How does a binder hold a surface that is greasy and polar within a few steps? That is the problem posed by this site on ribosomal silencing factor RsfS, a bacterial protein that binds the large ribosomal subunit and keeps it from joining the small one. Tyrosines, a tryptophan and leucines offer nonpolar faces, but hydroxyl groups, acidic side chains and a loop with two serines sit among them. A binder has to cover the first without stranding the second. Every structure and every binding outcome here comes from a computer model, and none has been measured.

The target, RsfS: MAKAEAHLALSRLDDPRRQAARARTRTGDPEATARRAAAAALEKKAGDVVLIDLRKHSSYADFLVVCSGTNDRQLEAIAEGVEKTLRESGERPIGSEGARGGRWVLLDFGDVVVHVFAEDERAYYDLEGLWSDAPVEHVGGSV

The starting binder, a minibinder of 64 residues: MDEEERRAEIERLLSYIAFISAVIERLERKGEDGDDPVVYSMLRYYRKRRETLERELRELMAEE

Computed backbone of the complex, before any changes:
């Protein structure tokens, strides 16, 4: 029920002038933030780095960045690299979750949310499938 | 805040809550046994996020 009401309410949100006016009060460019996060993940050799563009699908976040690591040390390195790179651009996470050395790490930058998964967990939970209609771009490793 | 801006923000919050609720539902189905530490951590994060957004929505709807 709440989902259907939210979808009906969203039909009026596709006016770009209203969305642009609201966005100016925060960060200027969430796409650039997401691409910076993806590049940082690639620098740490993250696998299957994807950008999911949610700007017209749900409005929850503007982008999801989803990527994989092969072991817990790599997951930590990817998360630390993303956080360091974005901090150098003046962006700090508003939240983070996951076990240090665990199988999943989340970094929440507000308009951009980054998921770092162990490979098996990424396939099992398949969060990407929830919004299969959203545009997905493979970054760096998929031509 | 005028009425049009308030409606737009209410619509944004509803959209955020719907997205998070879908994530929670997927995670609840995948982790039915309830002892998976990855599922527990993801649910904890998304439930807390939803609670915060629901509070913001209630506060915004109470403004007149």
């Amino acid at each position: 029920m709440a989902k259907a009401e939210a979808h009906l309410a969203l039909s009026r949100l596709d006016d770009p002038r209203r969305q642009a006016a609201r966005a100016r009060t925060r960060t200027g460019d969430p796409e650039a933030t997401a691409r910076r996060a993806a590049a940082a993940a690639l620098e740490k050799k993250a696998g299957d780095v994807v950008l999911i563009d949610l700007r017209k699908h749900s409005s929850y976040a503007d982008f999801l960045v989803v990527c994989s690591g092969t072991n817990d040390r790599q997951l930590e390195a990817i998360a630390e690299g993303v956080e360091k790179t974005l901090r150098e651009s003046g962006e700090r996470p508003i939240g983070s979750e996951g076990a240090r050395g665990g199988r999943w790490v989340l970094l929440d930058f507000g308009d951009v949310v980054v998921h770092v998964f162990a490979e098996d967990e990424r396939a099992y939970y398949d969060l990407e499938g929830l919004w299969s209609d959203a545009p997905v771009e493979h970054v760096g490793g998929s031509v | 805040m005028d009425e049009e801006e308030r409606r737009a923000e209410i619509e944004r919050l509803l959209s955020y809550i719907a997205f998070i609720s879908a994530v929670i539902e997927r995670l609840e189905r995948k982790g039915e046994d309830g002892d998976d530490p990855v599922v527990y951590s993801m649910l904890r994060y998304y439930r807390k996020r939803r609670e915060t957004l629901e509070r913001e929505l209630r506060e915004l709807m109470a403004e007149e």

The binder uses two helices joined by a short loop. Helix 1 runs along the target's Ser59, Tyr60, Tyr124 and Leu130, while helix 2 covers Glu97, Trp104, Asp108 and Tyr125. Each variant below is built on the best design so far, and replaces it only if it is predicted to bind better.

Would p.Ser41Ile, in helix 2 of the starting design, be considered an affinity-maturing change? The original Ser41 packs against the target's Trp104. No, the mutation is predicted to erode affinity, so the starting design remains the best design so far. The model finds no placement it trusts for this variant, which leaves no new contacts to read. Size is a plausible reason: isoleucine is bulkier than serine, and there may be little room beside Trp104.

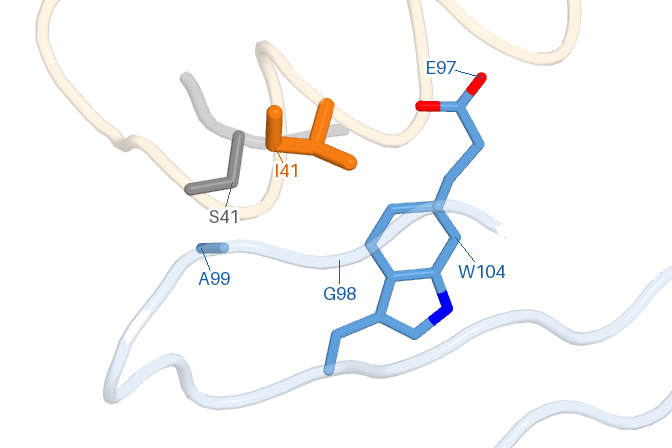
The binder's p.Ser41Ile in close-up, with the old side chain in gray, the new one in orange and the target's Glu97, Gly98, Ala99 and Trp104 in blue. Here and below, any dashes link polar atoms that lie close in one sampled model; the discussion ignores those that don't recur across predictions.

Is the p.Phe19Ser variant worth synthesizing if my goal is a binder predicted to hold on more tightly? Phe19 is in helix 1, where it packs on the target's Tyr60 and Trp131. Yes, likely worth it: the predicted gain is large, and this becomes the best design so far. The binder shifts its pose. Ser19 now hydrogen-bonds to Ser59 and, through its side chain, to the backbone of Tyr60, while the binder's Ser15 packs on Ser58. A small polar side chain probably suits this serine-containing loop better than a large aromatic one.

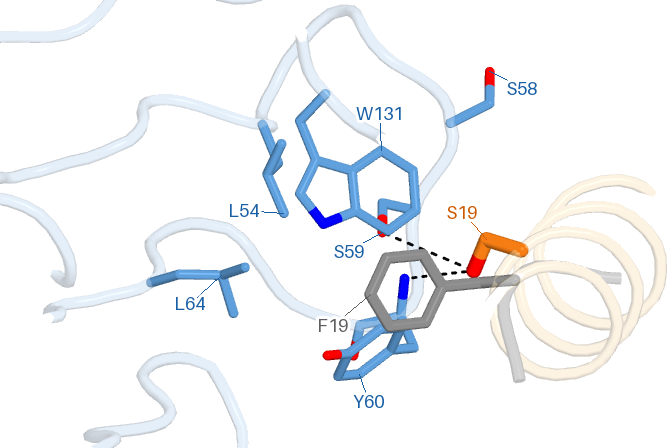
The binder's p.Phe19Ser beside the target's Leu54, Ser58, Ser59, Tyr60, Leu64 and Trp131.

Is the pair p.Ile20Gly and p.Asp36Asn expected to increase the affinity of the binder for the target? Ile20, in helix 1, packs on the target's Tyr60; Asp36, in the loop, hydrogen-bonds to Tyr125. No; a decrease is expected, and the best design so far stands. Gly20 makes no lasting contact. Asn36 hydrogen-bonds to both Glu121 and Tyr125, and in the shifted pose the binder's Arg26 forms a salt bridge with Asp126. Glycine has no side chain with which to cover Tyr60, which may explain the loss, but the two mutations are not separated.

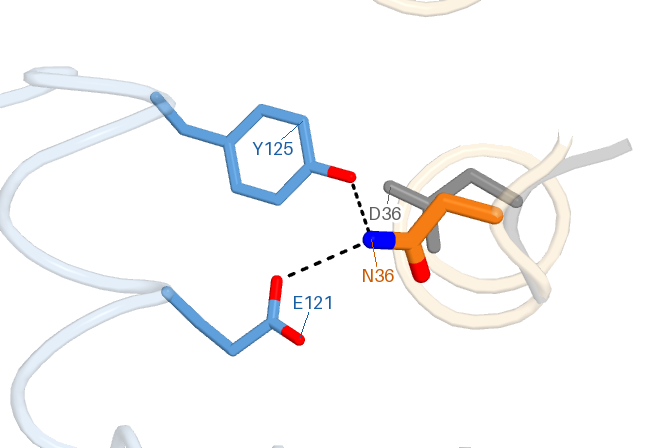
The binder's p.Asp36Asn near the target's Glu121 and Tyr125, with the old binder laid onto the new pose.

Is the pair p.Arg26Tyr and p.Glu32Arg expected to be affinity-enhancing or affinity-reducing? Arg26, in helix 1, packs on the target's Leu130 and its side chain hydrogen-bonds to the backbone of Tyr125 and Asp126. Glu32, in the loop, has no steady contact. Expected to be enhancing, by a plain margin, so both mutations are carried forward. Tyr26 packs on Ala2, Lys3, Ala6, Leu127 and Leu130 and still reaches the backbone of Tyr125; Arg32 packs on Tyr124. The pose shifts again, bringing the binder's Ala18 and Ala22 against the target's Leu13 and Leu10, though Ser15 and Ser19 lose some loop contacts. Tyrosine's aromatic ring may suit the largely nonpolar patch around position 26, but the pair shares the credit.

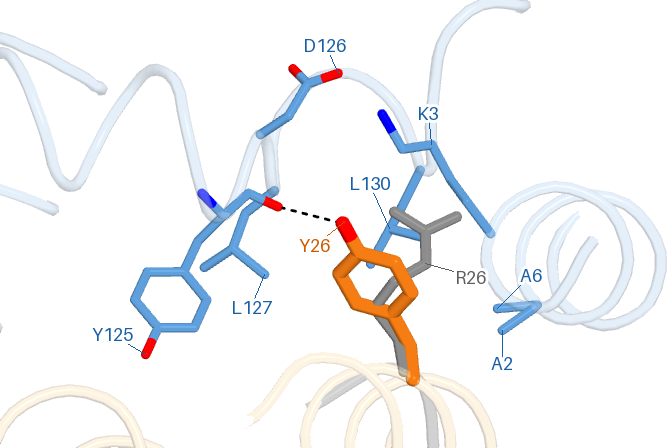
The binder's p.Arg26Tyr with the target's Ala2, Lys3, Ala6, Tyr125, Asp126, Leu127 and Leu130, the old binder laid onto the new pose.

Is p.Arg32Lys something I'd regret ordering, binding-wise? Arg32 is the newly placed loop residue that packs on the target's Tyr124. Not really; binding is predicted to be about unchanged, and the best design so far keeps its arginine. Lys32 makes no steady contact, while the binder's Ser19 packs on Ser59 again. Both side chains are positively charged, which may be why the swap matters so little.

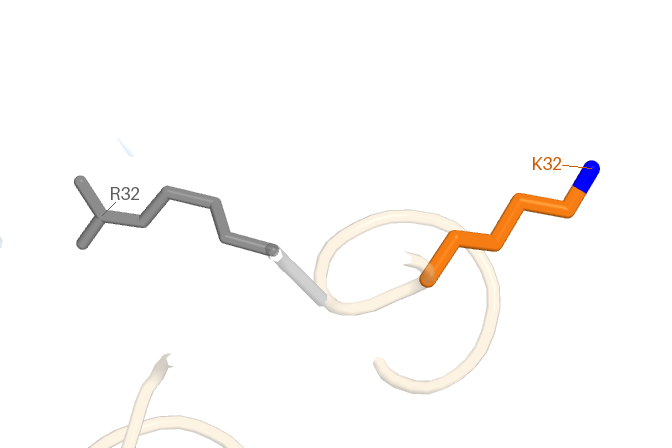
The binder's p.Arg32Lys, with the old binder laid onto the new pose and no target residue close enough to be drawn.

Would p.Arg44Leu be considered an affinity-maturing change? Arg44, in helix 2, packs on the target's Glu97 and forms a salt bridge with it. No, affinity is predicted to stay about flat, and Arg44 is kept. Leu44 hardly reaches Glu97, so the charge pairing is gone, yet the model sees no real cost. Perhaps water serves both charges nearly as well when they are apart.

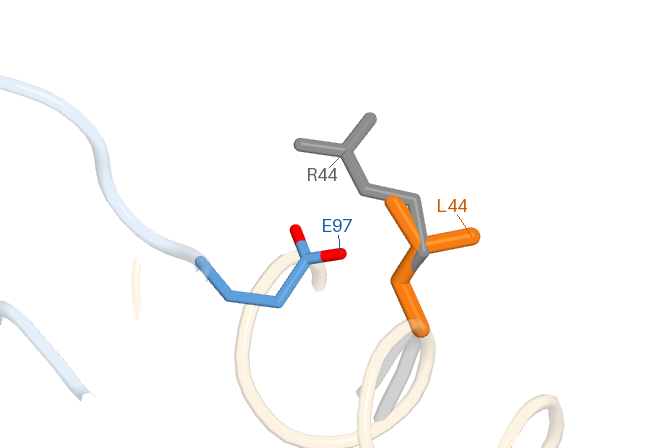
The binder's p.Arg44Leu and the target's Glu97.

Is the variant carrying p.Met42Gln and p.Glu63Met worth synthesizing if my goal is stronger predicted binding? Met42, in helix 2, packs on the target's Trp104, Phe117 and Tyr125; Glu63, near the end of the same helix, touches nothing steadily. No, it probably binds worse, according to the model, and the best design so far is unchanged. Gln42 hydrogen-bonds to the backbone of Trp104 and packs on Trp104 and Leu106, but loses Phe117 and Tyr125. Met63 is as idle as Glu63 was. A polar side chain is likely a poor match for this aromatic pocket, though position 63 can't be ruled out.

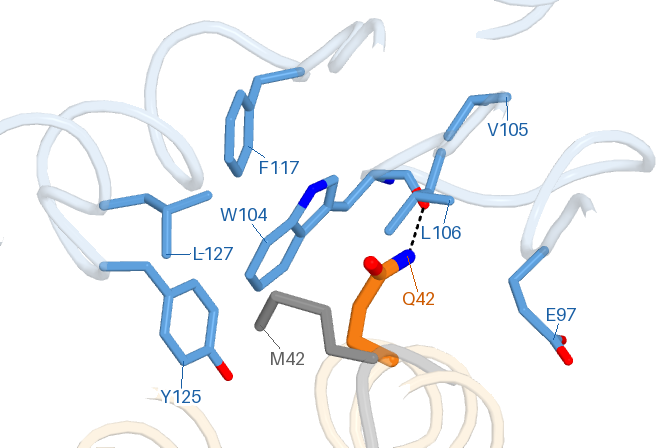
The binder's p.Met42Gln among the target's Glu97, Trp104, Val105, Leu106, Phe117, Tyr125 and Leu127.

Is the pair p.Ala22Leu and p.Ser41Ile expected to increase the affinity of the binder for the target? Ala22, in helix 1, packs on the target's Leu10, and Ser41 again packs on Trp104. No; a decrease is expected, and neither mutation is kept. Leu22 has no steady contact. Ile41 packs on Glu97 and Trp104, but the binder's Val38 lets go of Trp104 and Glu121. Too much bulk at position 41 would fit this result and the earlier one with isoleucine alone, although Leu22 may contribute.

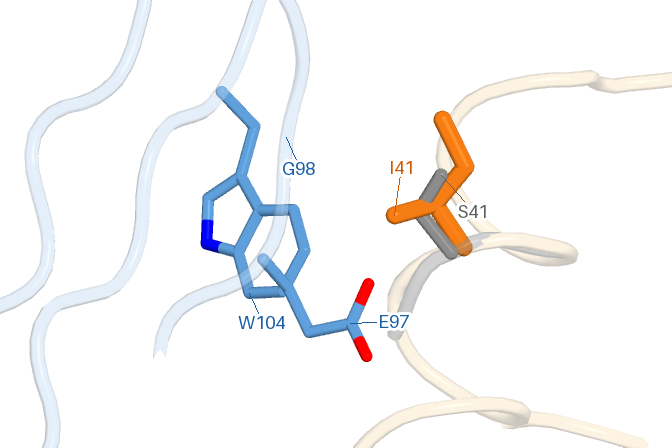
The binder's p.Ser41Ile, here in the variant that also carries p.Ala22Leu, with the target's Glu97, Gly98 and Trp104.

Is the pair p.Val39Phe and p.Met42Ile expected to be affinity-enhancing or affinity-reducing? Both sit in helix 2: Val39 packs on the target's Tyr125, and Met42 on Trp104, Phe117 and Tyr125. Expected to be neither, so the best design so far stays. Phe39 still packs on Tyr125 and adds a hydrogen bond to it from its own backbone; Ile42 keeps all three of methionine's contacts. Every side chain involved is nonpolar, which may be what these positions need most.

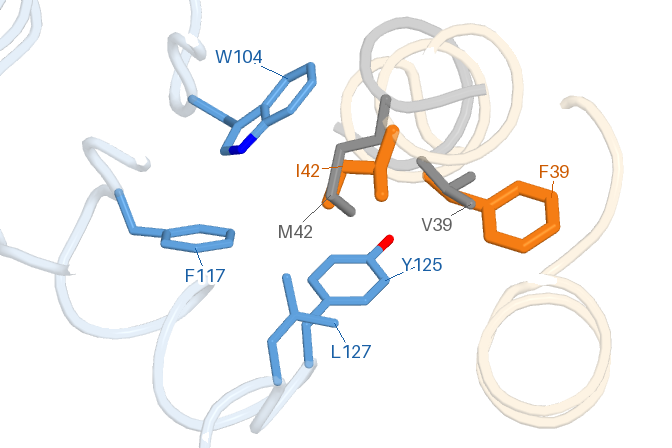
The binder's p.Val39Phe and p.Met42Ile with the target's Trp104, Phe117, Tyr125 and Leu127.

Is the pair p.Arg29Thr and p.Arg44Asn something I'd regret ordering, binding-wise? Arg29, in helix 1, packs on the target's Ala2 and pairs with Glu5; Arg44 pairs with Glu97. Not really; binding is predicted to be about the same, and both arginines remain. Thr29 has no steady contact, while Asn44 replaces the salt bridge with a hydrogen bond to Glu97. As with Leu44, a full charge at position 44 seems dispensable.

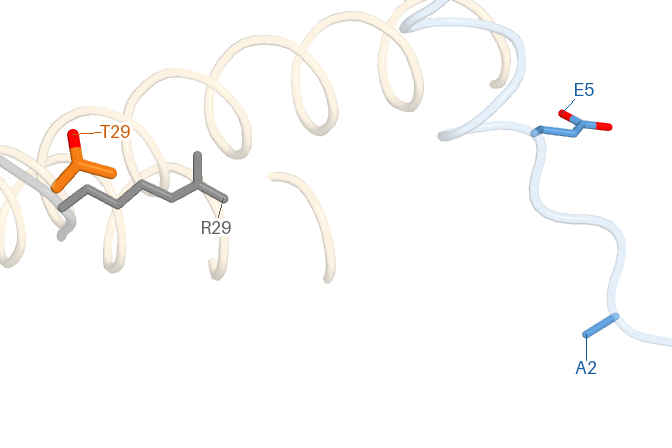
The binder's p.Arg29Thr near the target's Ala2 and Glu5.

Would the pair p.Ala22Ile and p.Lys30Ile be considered an affinity-maturing change? In helix 1, Ala22 packs on the target's Leu10. Lys30 packs on Tyr124 and Tyr125 and hydrogen-bonds with Tyr124 through both its backbone and its side chain. No, affinity is predicted to stay about flat, and the best design so far is retained. Ile22 packs on Ala6, Ala9, Leu10 and Leu13. Ile30 keeps the backbone hydrogen bond and the contact with Tyr125 but loses the rest. Gains at one position may offset losses at the other; the contacts don't settle it.

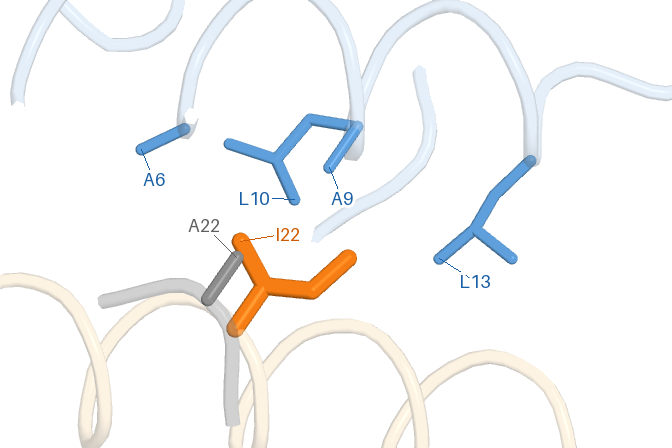
The binder's p.Ala22Ile against the target's Ala6, Ala9, Leu10 and Leu13.

Is the variant with p.Arg29Phe and p.Tyr46Lys worth synthesizing if my goal is a gain in predicted affinity? Arg29 packs on the target's Ala2 and pairs with Glu5; Tyr46, in helix 2, packs on Tyr60 and hydrogen-bonds to it. No, it probably binds worse, the model suggests, and both mutations are dropped. Phe29 finds no steady contact. Lys46 still hydrogen-bonds to Tyr60 but no longer packs on it, and the pose shifts. Losing the aromatic ring at position 46 is a likely cause, but Phe29 came with it.

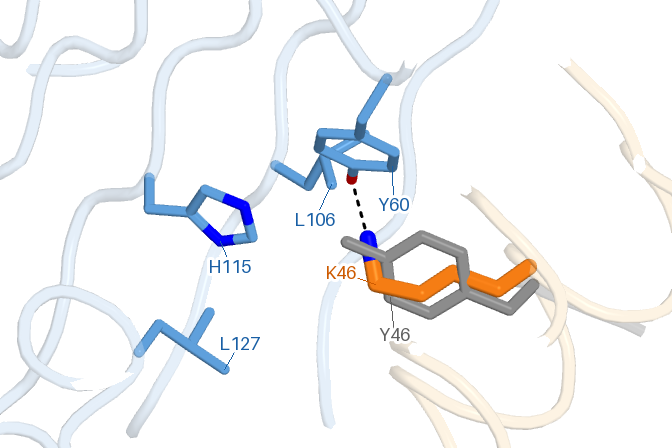
The binder's p.Tyr46Lys with the target's Tyr60, Leu106, His115 and Leu127.

Is p.Tyr45Arg expected to increase the affinity of the binder for the target? Tyr45, in helix 2, packs on the target's Glu97, Leu106 and Asp108 and hydrogen-bonds to Asp108. No; a decrease is expected, and Tyr45 stays. Arg45 packs on Gly95, Glu97 and Leu106 and forms a salt bridge with Asp108. That charge pairing apparently doesn't make up for losing tyrosine's combination of ring and hydroxyl.

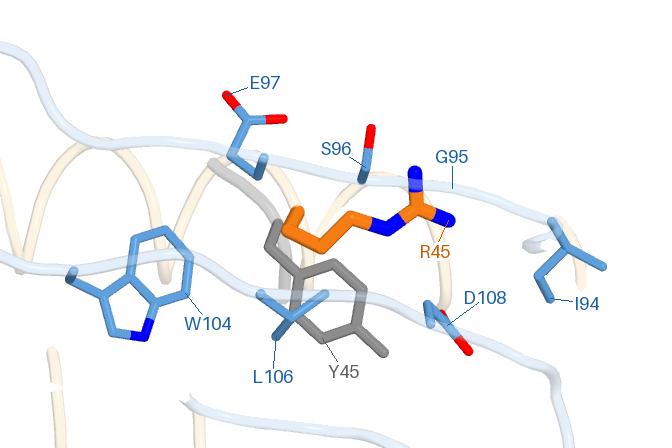
The binder's p.Tyr45Arg with the target's Ile94, Gly95, Ser96, Glu97, Trp104, Leu106 and Asp108.

Is the pair p.Val39Ala and p.Ser41Ala expected to be affinity-enhancing or affinity-reducing? Val39 packs on the target's Tyr125, and Ser41 on Trp104. Expected to be enhancing, by a plain margin, so this variant becomes the best design so far. Both alanines keep their predecessors' contacts, and the binder's Leu27 now packs on Tyr125 as well. Small nonpolar side chains may simply suit these two aromatic neighbors, but the two mutations can't be credited separately.

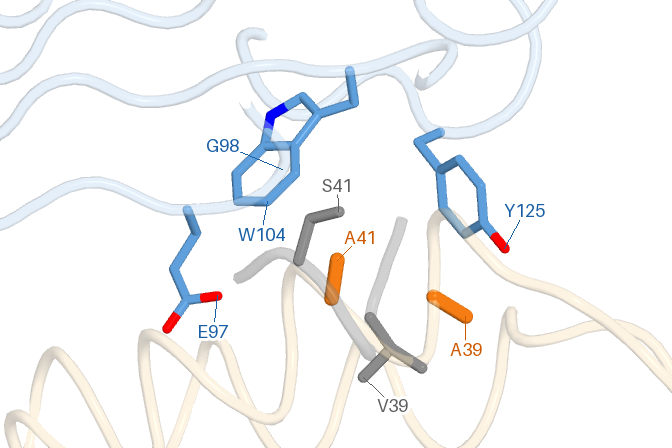
The binder's p.Val39Ala and p.Ser41Ala with the target's Glu97, Gly98, Trp104 and Tyr125.

Is the pair p.Ala22Lys and p.Arg49Lys something I'd regret ordering, binding-wise? Ala22 has no steady contact in this design. Arg49, in helix 2, forms a salt bridge with the target's Asp108, and its side chain hydrogen-bonds to the backbone of Tyr60. Not really; binding is predicted to be about unchanged, and the best design so far stands. Lys22 hydrogen-bonds to the backbone of Leu130, while Lys49 keeps the salt bridge but loses Tyr60. Retaining a positive charge opposite Asp108 may be enough.

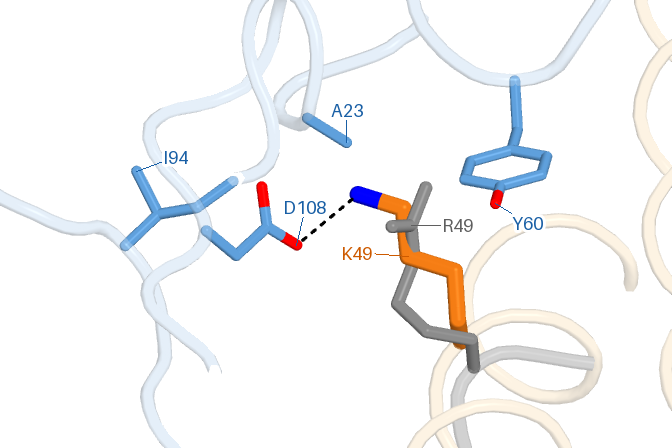
The binder's p.Arg49Lys with the target's Ala23, Tyr60, Ile94 and Asp108.

Would p.Tyr40Glu be considered an affinity-maturing change? Tyr40, in helix 2, has no steady contact with the target. No, affinity is predicted to stay about flat, and Tyr40 is kept. Glu40 does form a new salt bridge with the target's Arg100, but the model gives it little weight, perhaps because pairing charges also means pulling them away from water.

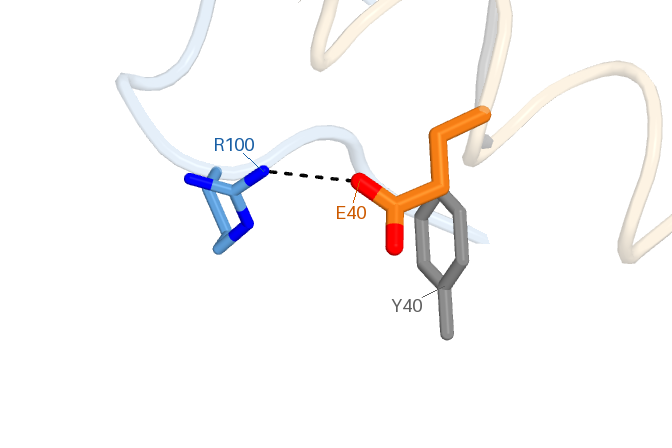
The binder's p.Tyr40Glu and the target's Arg100, with the old binder laid onto the new pose.

Is the p.Lys30Glu variant worth synthesizing if my goal is better predicted binding? Lys30 packs on the target's Tyr124 and Tyr125, and its backbone hydrogen-bonds to Tyr124. Probably not; predicted binding looks about unchanged, and the lysine remains. Glu30 gives up its packing on both tyrosines and packs on Ala2, but keeps the backbone hydrogen bond. That bond also survived with Ile30, which may be why this position tolerates such different side chains.

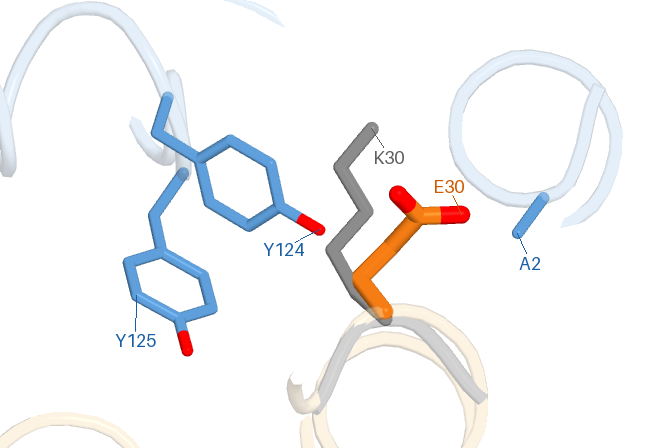
The binder's p.Lys30Glu near the target's Ala2, Tyr124 and Tyr125, with the old binder laid onto the new pose.

Is the pair p.Tyr45Phe and p.Leu60Asp expected to increase the affinity of the binder for the target? Tyr45 packs on the target's Glu97, Leu106 and Asp108 and hydrogen-bonds to Asp108; Leu60, late in helix 2, has no steady contact. No; a decrease is expected, and the best design so far is unchanged. Phe45 keeps the packing but has no hydroxyl to bond with Asp108. That loss may explain the drop, though Asp60, which also touches nothing, could be costing something too.

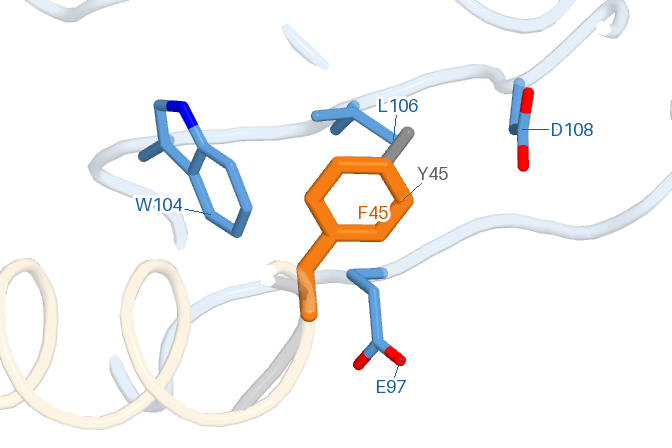
The binder's p.Tyr45Phe with the target's Glu97, Trp104, Leu106 and Asp108, the old binder laid onto the new pose.

The overall best is therefore the design carrying p.Phe19Ser, p.Arg26Tyr, p.Glu32Arg, p.Val39Ala and p.Ser41Ala, predicted to bind far better than the starting design.

The final binder: MDEEERRAEIERLLSYIASISAVIEYLERKGRDGDDPVAYAMLRYYRKRRETLERELRELMAEE

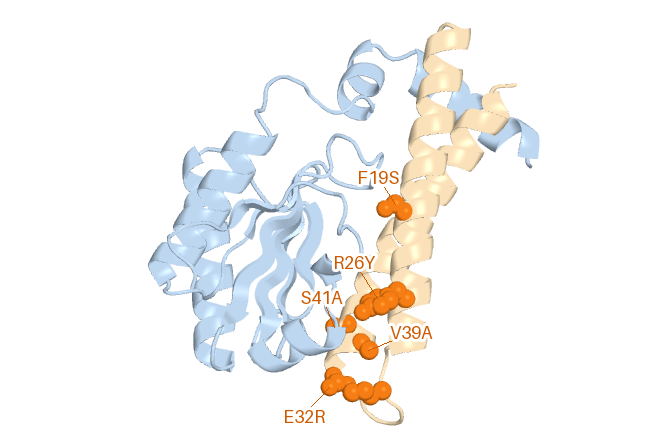
The whole final complex, with the target in pale blue, the binder in pale orange and the side chains that differ from the start as orange spheres.

What does this target want from a binder? The predictions favor a small polar residue at position 19, facing Ser59 and Tyr60; this is the clearest lesson, because that mutation was tried alone and its gain was large. Beside Trp104, position 41 favors a small side chain, and isoleucine is best avoided. Position 42 favors a nonpolar side chain against Trp104, Phe117 and Tyr125, with glutamine the likely misfit. Position 45 favors tyrosine: arginine alone does worse, and phenylalanine does worse in company with another mutation.

Other lessons are less certain. Tyrosine at 26 and arginine at 32 helped together, and lysine serves about as well at 32. Tyrosine at 46 and a nonpolar residue at 20 look worth keeping, though each was tested only alongside a second mutation. Position 39 accepts nonpolar side chains of several sizes, with alanine part of the better pair. Position 49 seems content with either positive residue opposite Asp108.

Positions 30, 40 and 44 are forgiving. The predictions advise against counting on a new salt bridge to improve binding: those gained at 40 and 45 brought no benefit. Shape and polarity matched to the neighboring target residues appear to matter more.